# Recognizing a mixed aromatic and charged surface on a Link domain

The Link domain of human hyaluronan and proteoglycan link protein 4 poses a problem of mixed chemistry. The site combines aromatic strand residues, a helix bearing both kinds of charge, and loops containing arginine, glycine and aspartate. A binder must cover the nonpolar parts while compensating any charged group that it deprives of water.

Target sequence: VVFPYHPRGGRYKLTFAEAQRACAEQDGILASAEQLHAAWRDGLDWCNAGWLRDGSVQYPVNRPREPCGGLGGTGSAGGGGDANGGLRNYGYRHNAEERYDAFCFT

Starting antibody Fv: VH: QVQLVQSGAEVKKPGASVKVSCKAFGYTFTDYDIHWVRQAPGQGLEWVGWISYNSDSTRYAQKFQGRVTMTRDTSISTAYMELSRLRSDDTAVYYCARVDALSFKYYLDYWGQGTMVTVSS VL: DIQMTQSPSSVSASVGDRVTIACQASQSVYRFLNWYQQRPGKAPQLLIYKASNLASGVPSRFSGSGSGTDFTLTINSLQPEDFATYYCQQDFIDPVTFGGGTKLEIK

Computed backbone of the complex, before any changes:
């Protein structure tokens, strides 16, 4: 099962290392891109960018809307405009101290 | 050995304020968030808000926004909740409880004994 | 906000009985579901965290199960000290919300 995670107090609080620790505390591991894609196909919709196992950052959109994938393209700034949504991909993050949510897999 | 000890019962008139304290023992106070939960007589549990372990950041339930202030004094390992403009429906037992946010364990593992606040004319 | 619905609101049972208590979330909370026991006149105490893990010192007659929206607390072979009110609580997203409680009474 893939689930989104953020600490209490709001979104975008976790460095990559913290995301790994957070998922481990929930008896899981950071999700792979393939696992996130499968969860998106099963209906997962989460309008916050999150770390994946490979150090990339993505978010799944099943219900495109203005603050969440509303215009086409990749990344949060571009947003998707298509009716079916998709995975929005920020790519690999060379700076592991950037702060995002996480996607965990159990 | 972990213990949260709260201040004593309070009787207040409508419109007044109350400040409840929660003193921590047996653990490193600055590693844990403090949550406040209340329970009106004969009723269930209602979350009021929390204060962060490391920054004094707070989050309050919407119904308490503008009337509640949560603070802490790390030198004496004590958290506070102040509720203003009290109404009769604020009559409740107020609990503090801790959360190990540093370790990402967001359940309320230890609770204080509760503080009865009675608001009556 | 995530609404937590407990059923039944109360149950009468005898020492030695097996009791199940249900908790339903209005949307998925995954496994971020905790159970608390509150004896009359006392503060709540953590009983189960992350749906199925017993808190320290909790007897093995207690167990929790479920994920997503549907959760169950089971008490095997009730003891006199188990007559209390039980609350479920989600900690997936703010605000933290509790179920309405299930009062377990001696018959």
């Amino acid at each position: 099962v893939v689930f989104p995670y953020h600490p209490r107090g709001g979104r975008y609080k976790l460095t990559f290392a913290e995301a790994q620790r957070a998922c481990a505390e929930q008896d899981g591991i950071l999700a792979s891109a393939e696992q996130l894609h499968a969860a998106w196909r099963d209906g997962l919709d989460w309008c916050n960018a999150g770390w994946l196992r490979d150090g990339s950052v993505q978010y799944p959109v099943n219900r495109p809307r203005e603050p969440c994938g509303g215009l086409g393209g990749t990344g949060s700034a571009g947003g998707g405009g298509d009716a079916n949504g998709g995975l929005r991909n920020y790519g690999y993050r060379h700076n592991a101290e950037e702060r995002y949510d996480a996607f965990c897999f159990t | 050995q972990v213990q949260l000890v709260q201040s004593g019962a309070e009787v207040k008139k409508p419109g007044a304020s109350v400040k409840v304290s929660c003193k921590a023992f047996g653990y490193t106070f600055t590693d844990y968030d403090i949550h406040w939960v209340r329970q009106a007589p004969g009723q269930g549990l209602e979350w009021v808000g929390w204060i962060s372990y490391n920054s004094d950041s707070t989050r309050y339930a919407q119904k308490f926004q503008g009337r509640v202030t949560m603070t802490r004094d790390t030198s004496i390992s004590t958290a506070y909740m102040e509720l203003s403009r009290l109404r009769s429906d604020d009559t409740a037992v107020y609990y503090c409880a801790r959360v190990d946010a540093l370790s990402f364990k967001y359940y309320l593992d230890y609770w204080g004994q509760g503080t009865m606040v009675t608001v009556s004319s | 906000d995530i609404q937590m619905t407990q059923s039944p609101s109360s149950v009468s049972a005898s020492v030695g009985d097996r009791v199940t208590i249900a908790c339903q979330a209005s949307q998925s909370v995954y496994r971020f579901l905790n159970w608390y026991q509150q004896r009359p006149g006392k503060a709540p105490q953590l009983l189960i965290y992350k749906a199925s893990n017993l808190a320290s010192g909790v007897p093995s007659r207690f167990s929790g199960s479920g994920s997503g929206t549907d959760f169950t607390l089971t008490i095997n072979s009730l003891q006199p000290e188990d007559f209390a009110t039980y609350y479920c609580q989600q900690d997936f997203i703010d605000p933290v919300t509790f179920g309405g409680g299930t009062k377990l009474e001696i018959k």

The prefixes H: and L: mark the binder's heavy and light chains, each numbered sequentially, and target residues have no prefix. All structures and outcomes here come from computation, and none from an assay. Each design is compared with its parent, the best design so far.

## 1. L:Y30W

L:Y30W leaves predicted affinity about unchanged. In CDR-L1, tyrosine lies against V1, F3 and P4, while tryptophan keeps F3 and P4 and exchanges V1 for L44. Either ring seems adequate for this nonpolar patch, and the tyrosine stays.

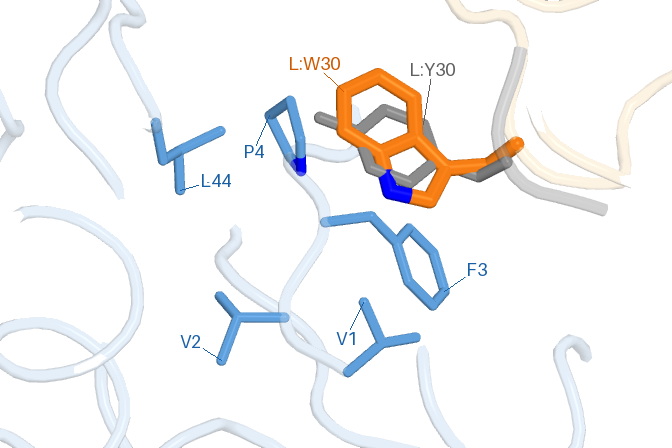
L:Y30W near V1, F3, P4 and L44, with the old side chain gray, the new one orange and target residues blue. In every panel, a dashed line is a polar contact in that particular model; some don't hold up in repeat predictions, and the text doesn't count them.

## 2. H:S103K

With H:S103K, the design performs like its parent in silico. Serine and lysine at this CDR-H3 position both only graze E25, so the added charge finds no firm partner. Contacts shift elsewhere, but the mutation is not kept.

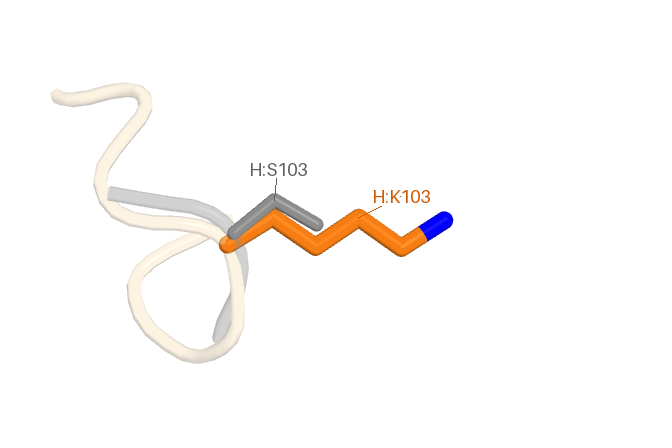
H:S103K, with no target residue near enough to be drawn.

## 3. L:F32T

L:F32T is predicted to impair binding severely. The CDR-L1 phenylalanine rests against F3, Y5 and Q26, whereas the threonine variant cannot be placed reliably on the target. A small polar side chain probably cannot replace the ring's broad contact surface. The parent stands.

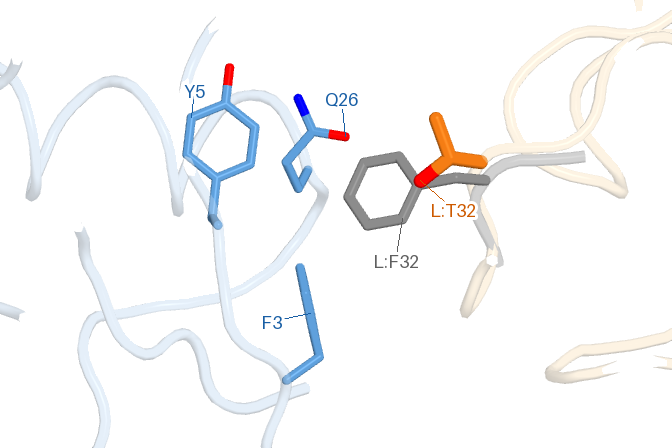
L:F32T with target residues F3, Y5 and Q26.

## 4. H:F104Y

H:F104Y probably underperforms in silico and is set aside. The CDR-H3 phenylalanine contacts Y5, L14 and the helix residues R21, A22 and E25. Tyrosine keeps the backbone hydrogen bond to Q26, hydrogen-bonds to R21 and reaches P7, but loses Y5. The new contacts may not quite repay that loss in this parent.

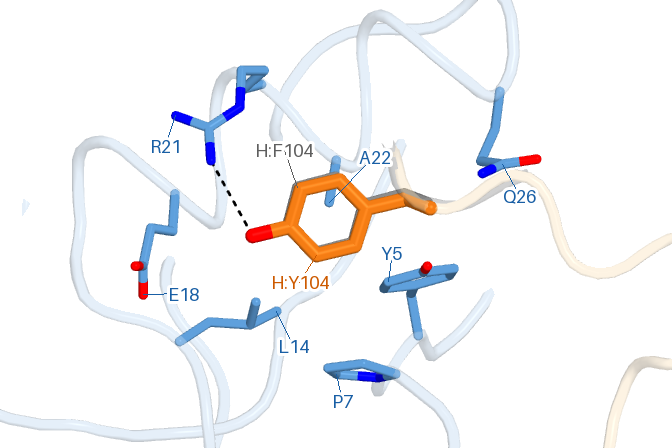
H:F104Y among Y5, P7, L14, R21, A22 and Q26.

## 5. L:N53K

Predicted affinity increases with L:N53K. The CDR-L2 asparagine has no lasting contact with the target, while lysine forms a salt bridge with the loop residue D27. Greater reach and complementary charge likely explain the gain, and this design becomes the parent.

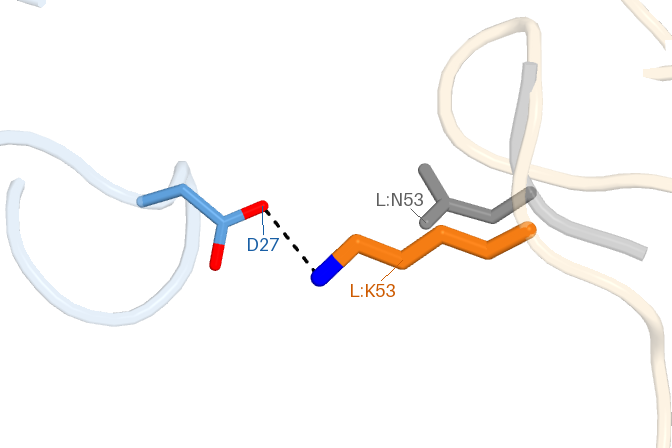
L:N53K beside target residue D27.

## 6. L:K53H

L:K53H makes little difference to predicted binding. Histidine replaces the salt bridge to D27 with a hydrogen bond, and L:K50 picks up an ion pair with the same aspartate. D27 apparently remains well satisfied. Lysine is retained.

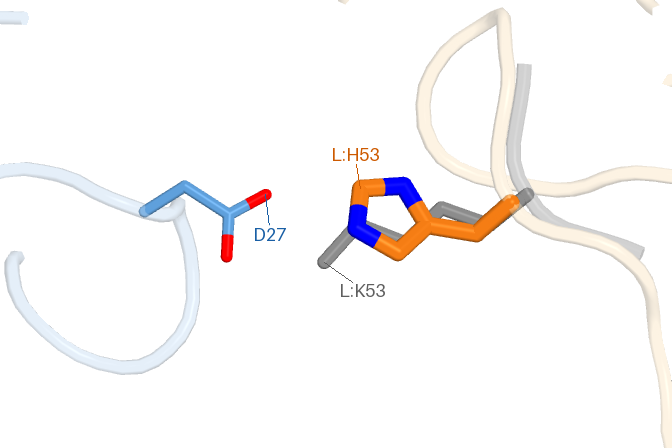
L:K53H beside target residue D27.

## 7. H:V99E

H:V99E is predicted to improve binding slightly. Valine at this CDR-H3 position makes no persistent target contact, but glutamate forms a salt bridge with the loop residue R8, as L:D91 now also does. Pairing with the positive guanidinium group is the likely benefit. The mutation is carried forward.

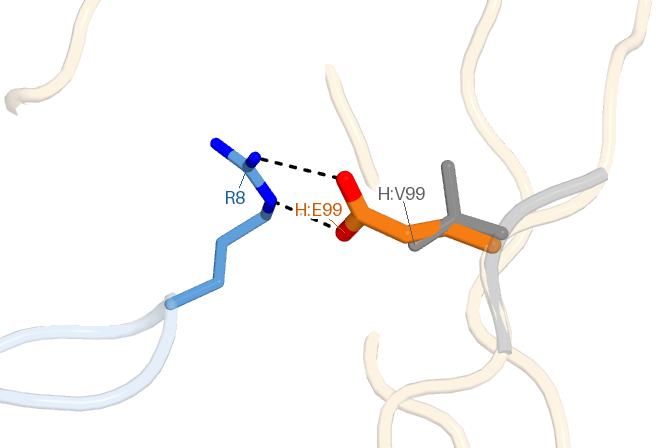
H:V99E with target residue R8.

## 8. L:K53S

Predicted affinity decreases slightly with L:K53S, so lysine stays. The short serine loses hold of D27. L:R31 and L:K50 pair with the aspartate instead, perhaps softening the loss, although L:K50 gives up its salt bridge to E25.

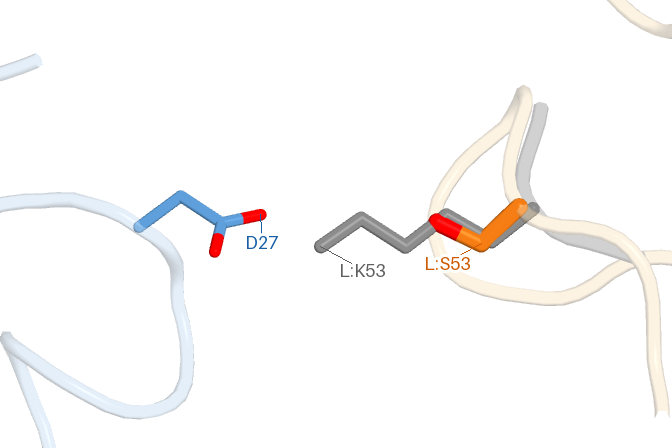
L:K53S with target residue D27.

## 9. H:S103R and H:F104Y

Together, H:S103R and H:F104Y slightly outperform the parent in silico, and both are kept. Arginine, like serine, only brushes E25. Tyrosine preserves the contacts with L14, R21, A22, E25 and Q26 but drops Y5 and E18. These changes do not explain the gain. The tyrosine alone is probably unfavorable in design 4, but the parent differs here, so neither mutation can take the credit.

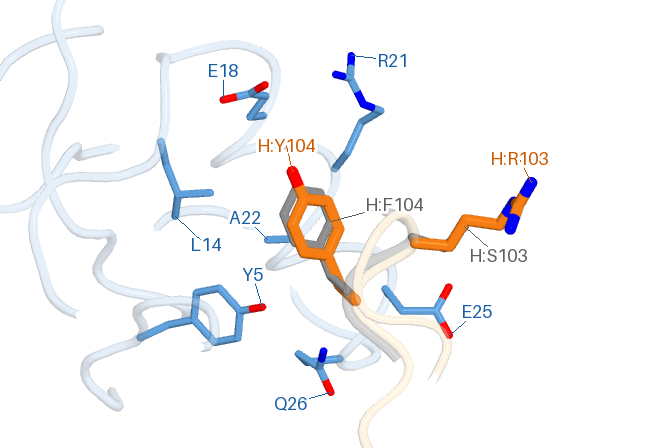
H:S103R and H:F104Y with Y5, L14, E18, R21, A22, E25 and Q26.

## 10. L:D91A

L:D91A is predicted to improve binding and passes into the parent. The CDR-L3 aspartate forms a salt bridge with R8, which alanine scarcely reaches, and a hydrogen bond from H:H35 to R8 also disappears. Lost contacts alone cannot account for a gain. One possibility is that, with H:E99 and L:D94 nearby, another carboxylate costs more in desolvation and repulsion than it returns.

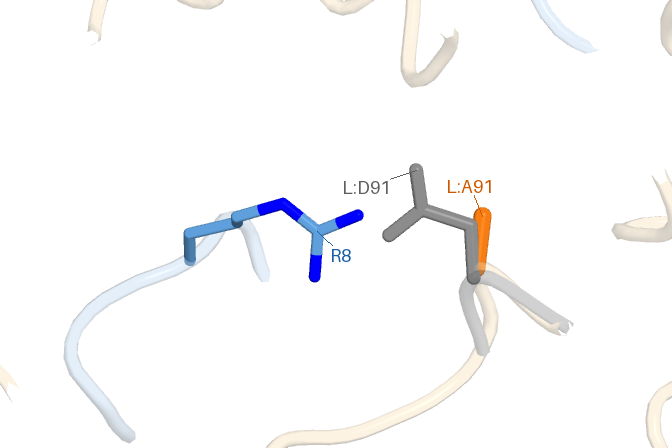
L:D91A beside target residue R8.

## 11. H:E99W

The H:E99W design underperforms by a wide margin in silico and is discarded. Glutamate lies against R8 and pairs with its charge, while tryptophan yields no dependable model of the complex. Both the missing charge and the added bulk could contribute.

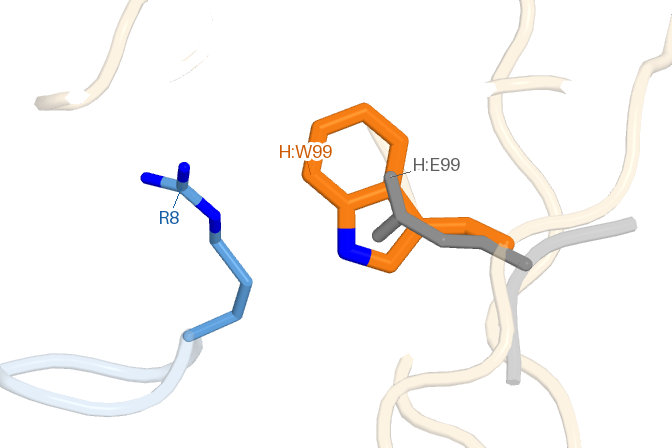
H:E99W with target residue R8.

## 12. H:E99V and L:K53N

Predicted affinity decreases sharply when H:E99V and L:K53N are combined. Their positions lose the salt bridges to R8 and D27, and neither replacement holds a target contact. H:H35 also leaves R8, and H:R59 leaves G9. This design cannot apportion the loss between the mutations, and neither is kept.

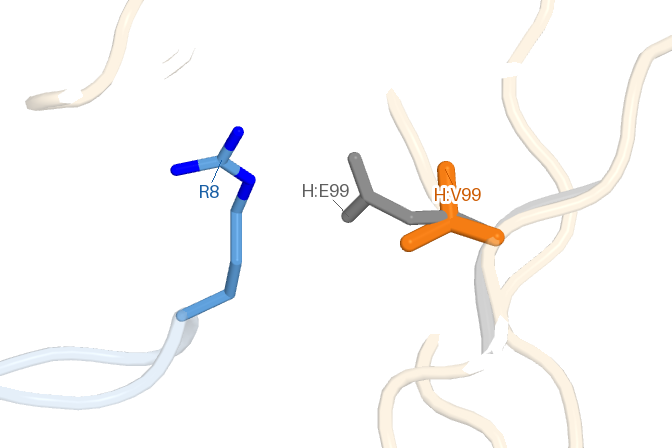
H:E99V in the double mutant, with target residue R8.

## 13. H:E99V

On its own, H:E99V is predicted to impair binding greatly, so glutamate remains. Its salt bridge to R8 vanishes, again with the H:H35 and H:R59 contacts, and new backbone hydrogen bonds from L:A91 and L:F92 to R8 evidently do not compensate. The loss far exceeds the slight gain in design 7, possibly because L:D91 is no longer available to balance the arginine.

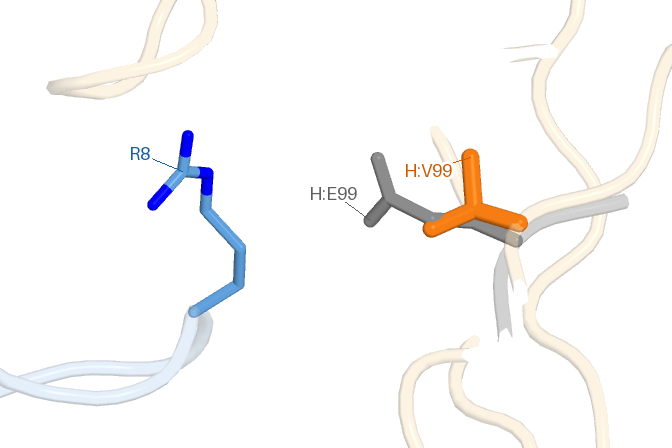
The single mutation H:E99V, with target residue R8.

## 14. H:W50Y and H:Y104R

Combining H:W50Y with H:Y104R leaves predicted binding about level, and the parent is retained. In CDR-H2, tyrosine covers R8 as tryptophan does, and trades packing against G9 for a hydrogen bond to its backbone. H:R104 keeps the backbone bond to Q26 and takes over the E25 salt bridge from H:K105, but gives up the ring's packing and approaches the like charge of R21. Gains and losses may cancel.

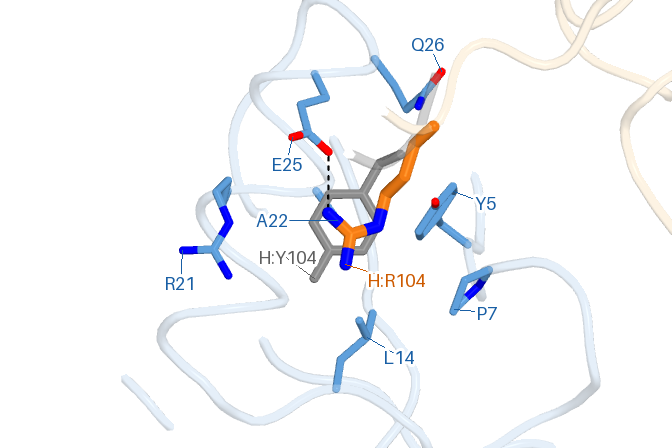
H:Y104R among L14, R21, A22, E25 and Q26.

## 15. H:R59Q

Predicted affinity holds steady with H:R59Q. The CDR-H2 arginine touches G9 and hydrogen-bonds to its backbone, whereas glutamine makes no consistent contact. That interaction therefore seems to contribute little. The mutation is not adopted.

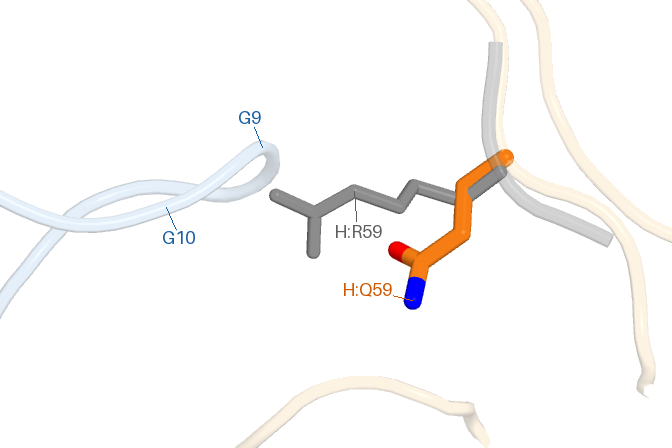
H:R59Q near target residues G9 and G10.

## What the site asks of a binder

Design 10 is the best overall, carrying H:V99E, H:S103R, H:F104Y, L:N53K and L:D91A. It far outperforms the starting Fv in silico, and its interface is modelled with moderate confidence.

Final sequence: VH: QVQLVQSGAEVKKPGASVKVSCKAFGYTFTDYDIHWVRQAPGQGLEWVGWISYNSDSTRYAQKFQGRVTMTRDTSISTAYMELSRLRSDDTAVYYCAREDALRYKYYLDYWGQGTMVTVSS VL: DIQMTQSPSSVSASVGDRVTIACQASQSVYRFLNWYQQRPGKAPQLLIYKASKLASGVPSRFSGSGSGTDFTLTINSLQPEDFATYYCQQAFIDPVTFGGGTKLEIK

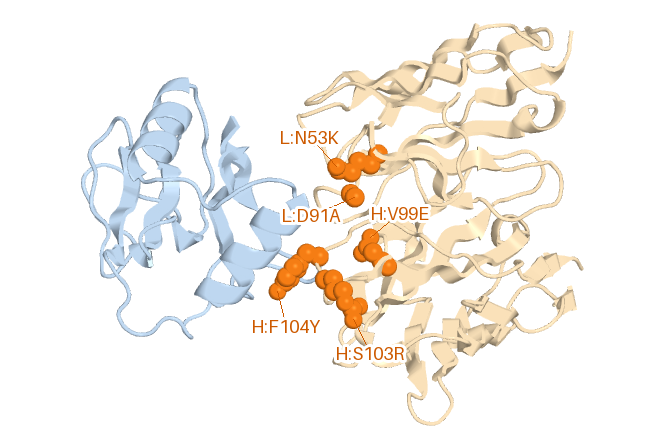
The final complex, with the target pale blue, the binder pale orange and side chains that differ from the start as orange spheres.

The predictions favor a well-placed glutamate at H:99 to pair with R8, which is also met by L:D94 and the rings of H:W50 and H:Y106. In that setting, small, neutral alanine is preferred to another acid at L:91. They also favor an aromatic ring at L:32 against F3, Y5 and Q26, and a cation or hydrogen-bond donor at L:53 that reaches D27.

Other positions appear more permissive. L:30 accepts either tyrosine or tryptophan, H:59 can forgo its contact, and H:104 keeps its backbone bond to Q26 with every side chain tried. The changes to avoid, by these predictions, are a nonpolar or bulky replacement at H:99, a small polar residue at L:32 and, less seriously, a side chain at L:53 too short to meet D27.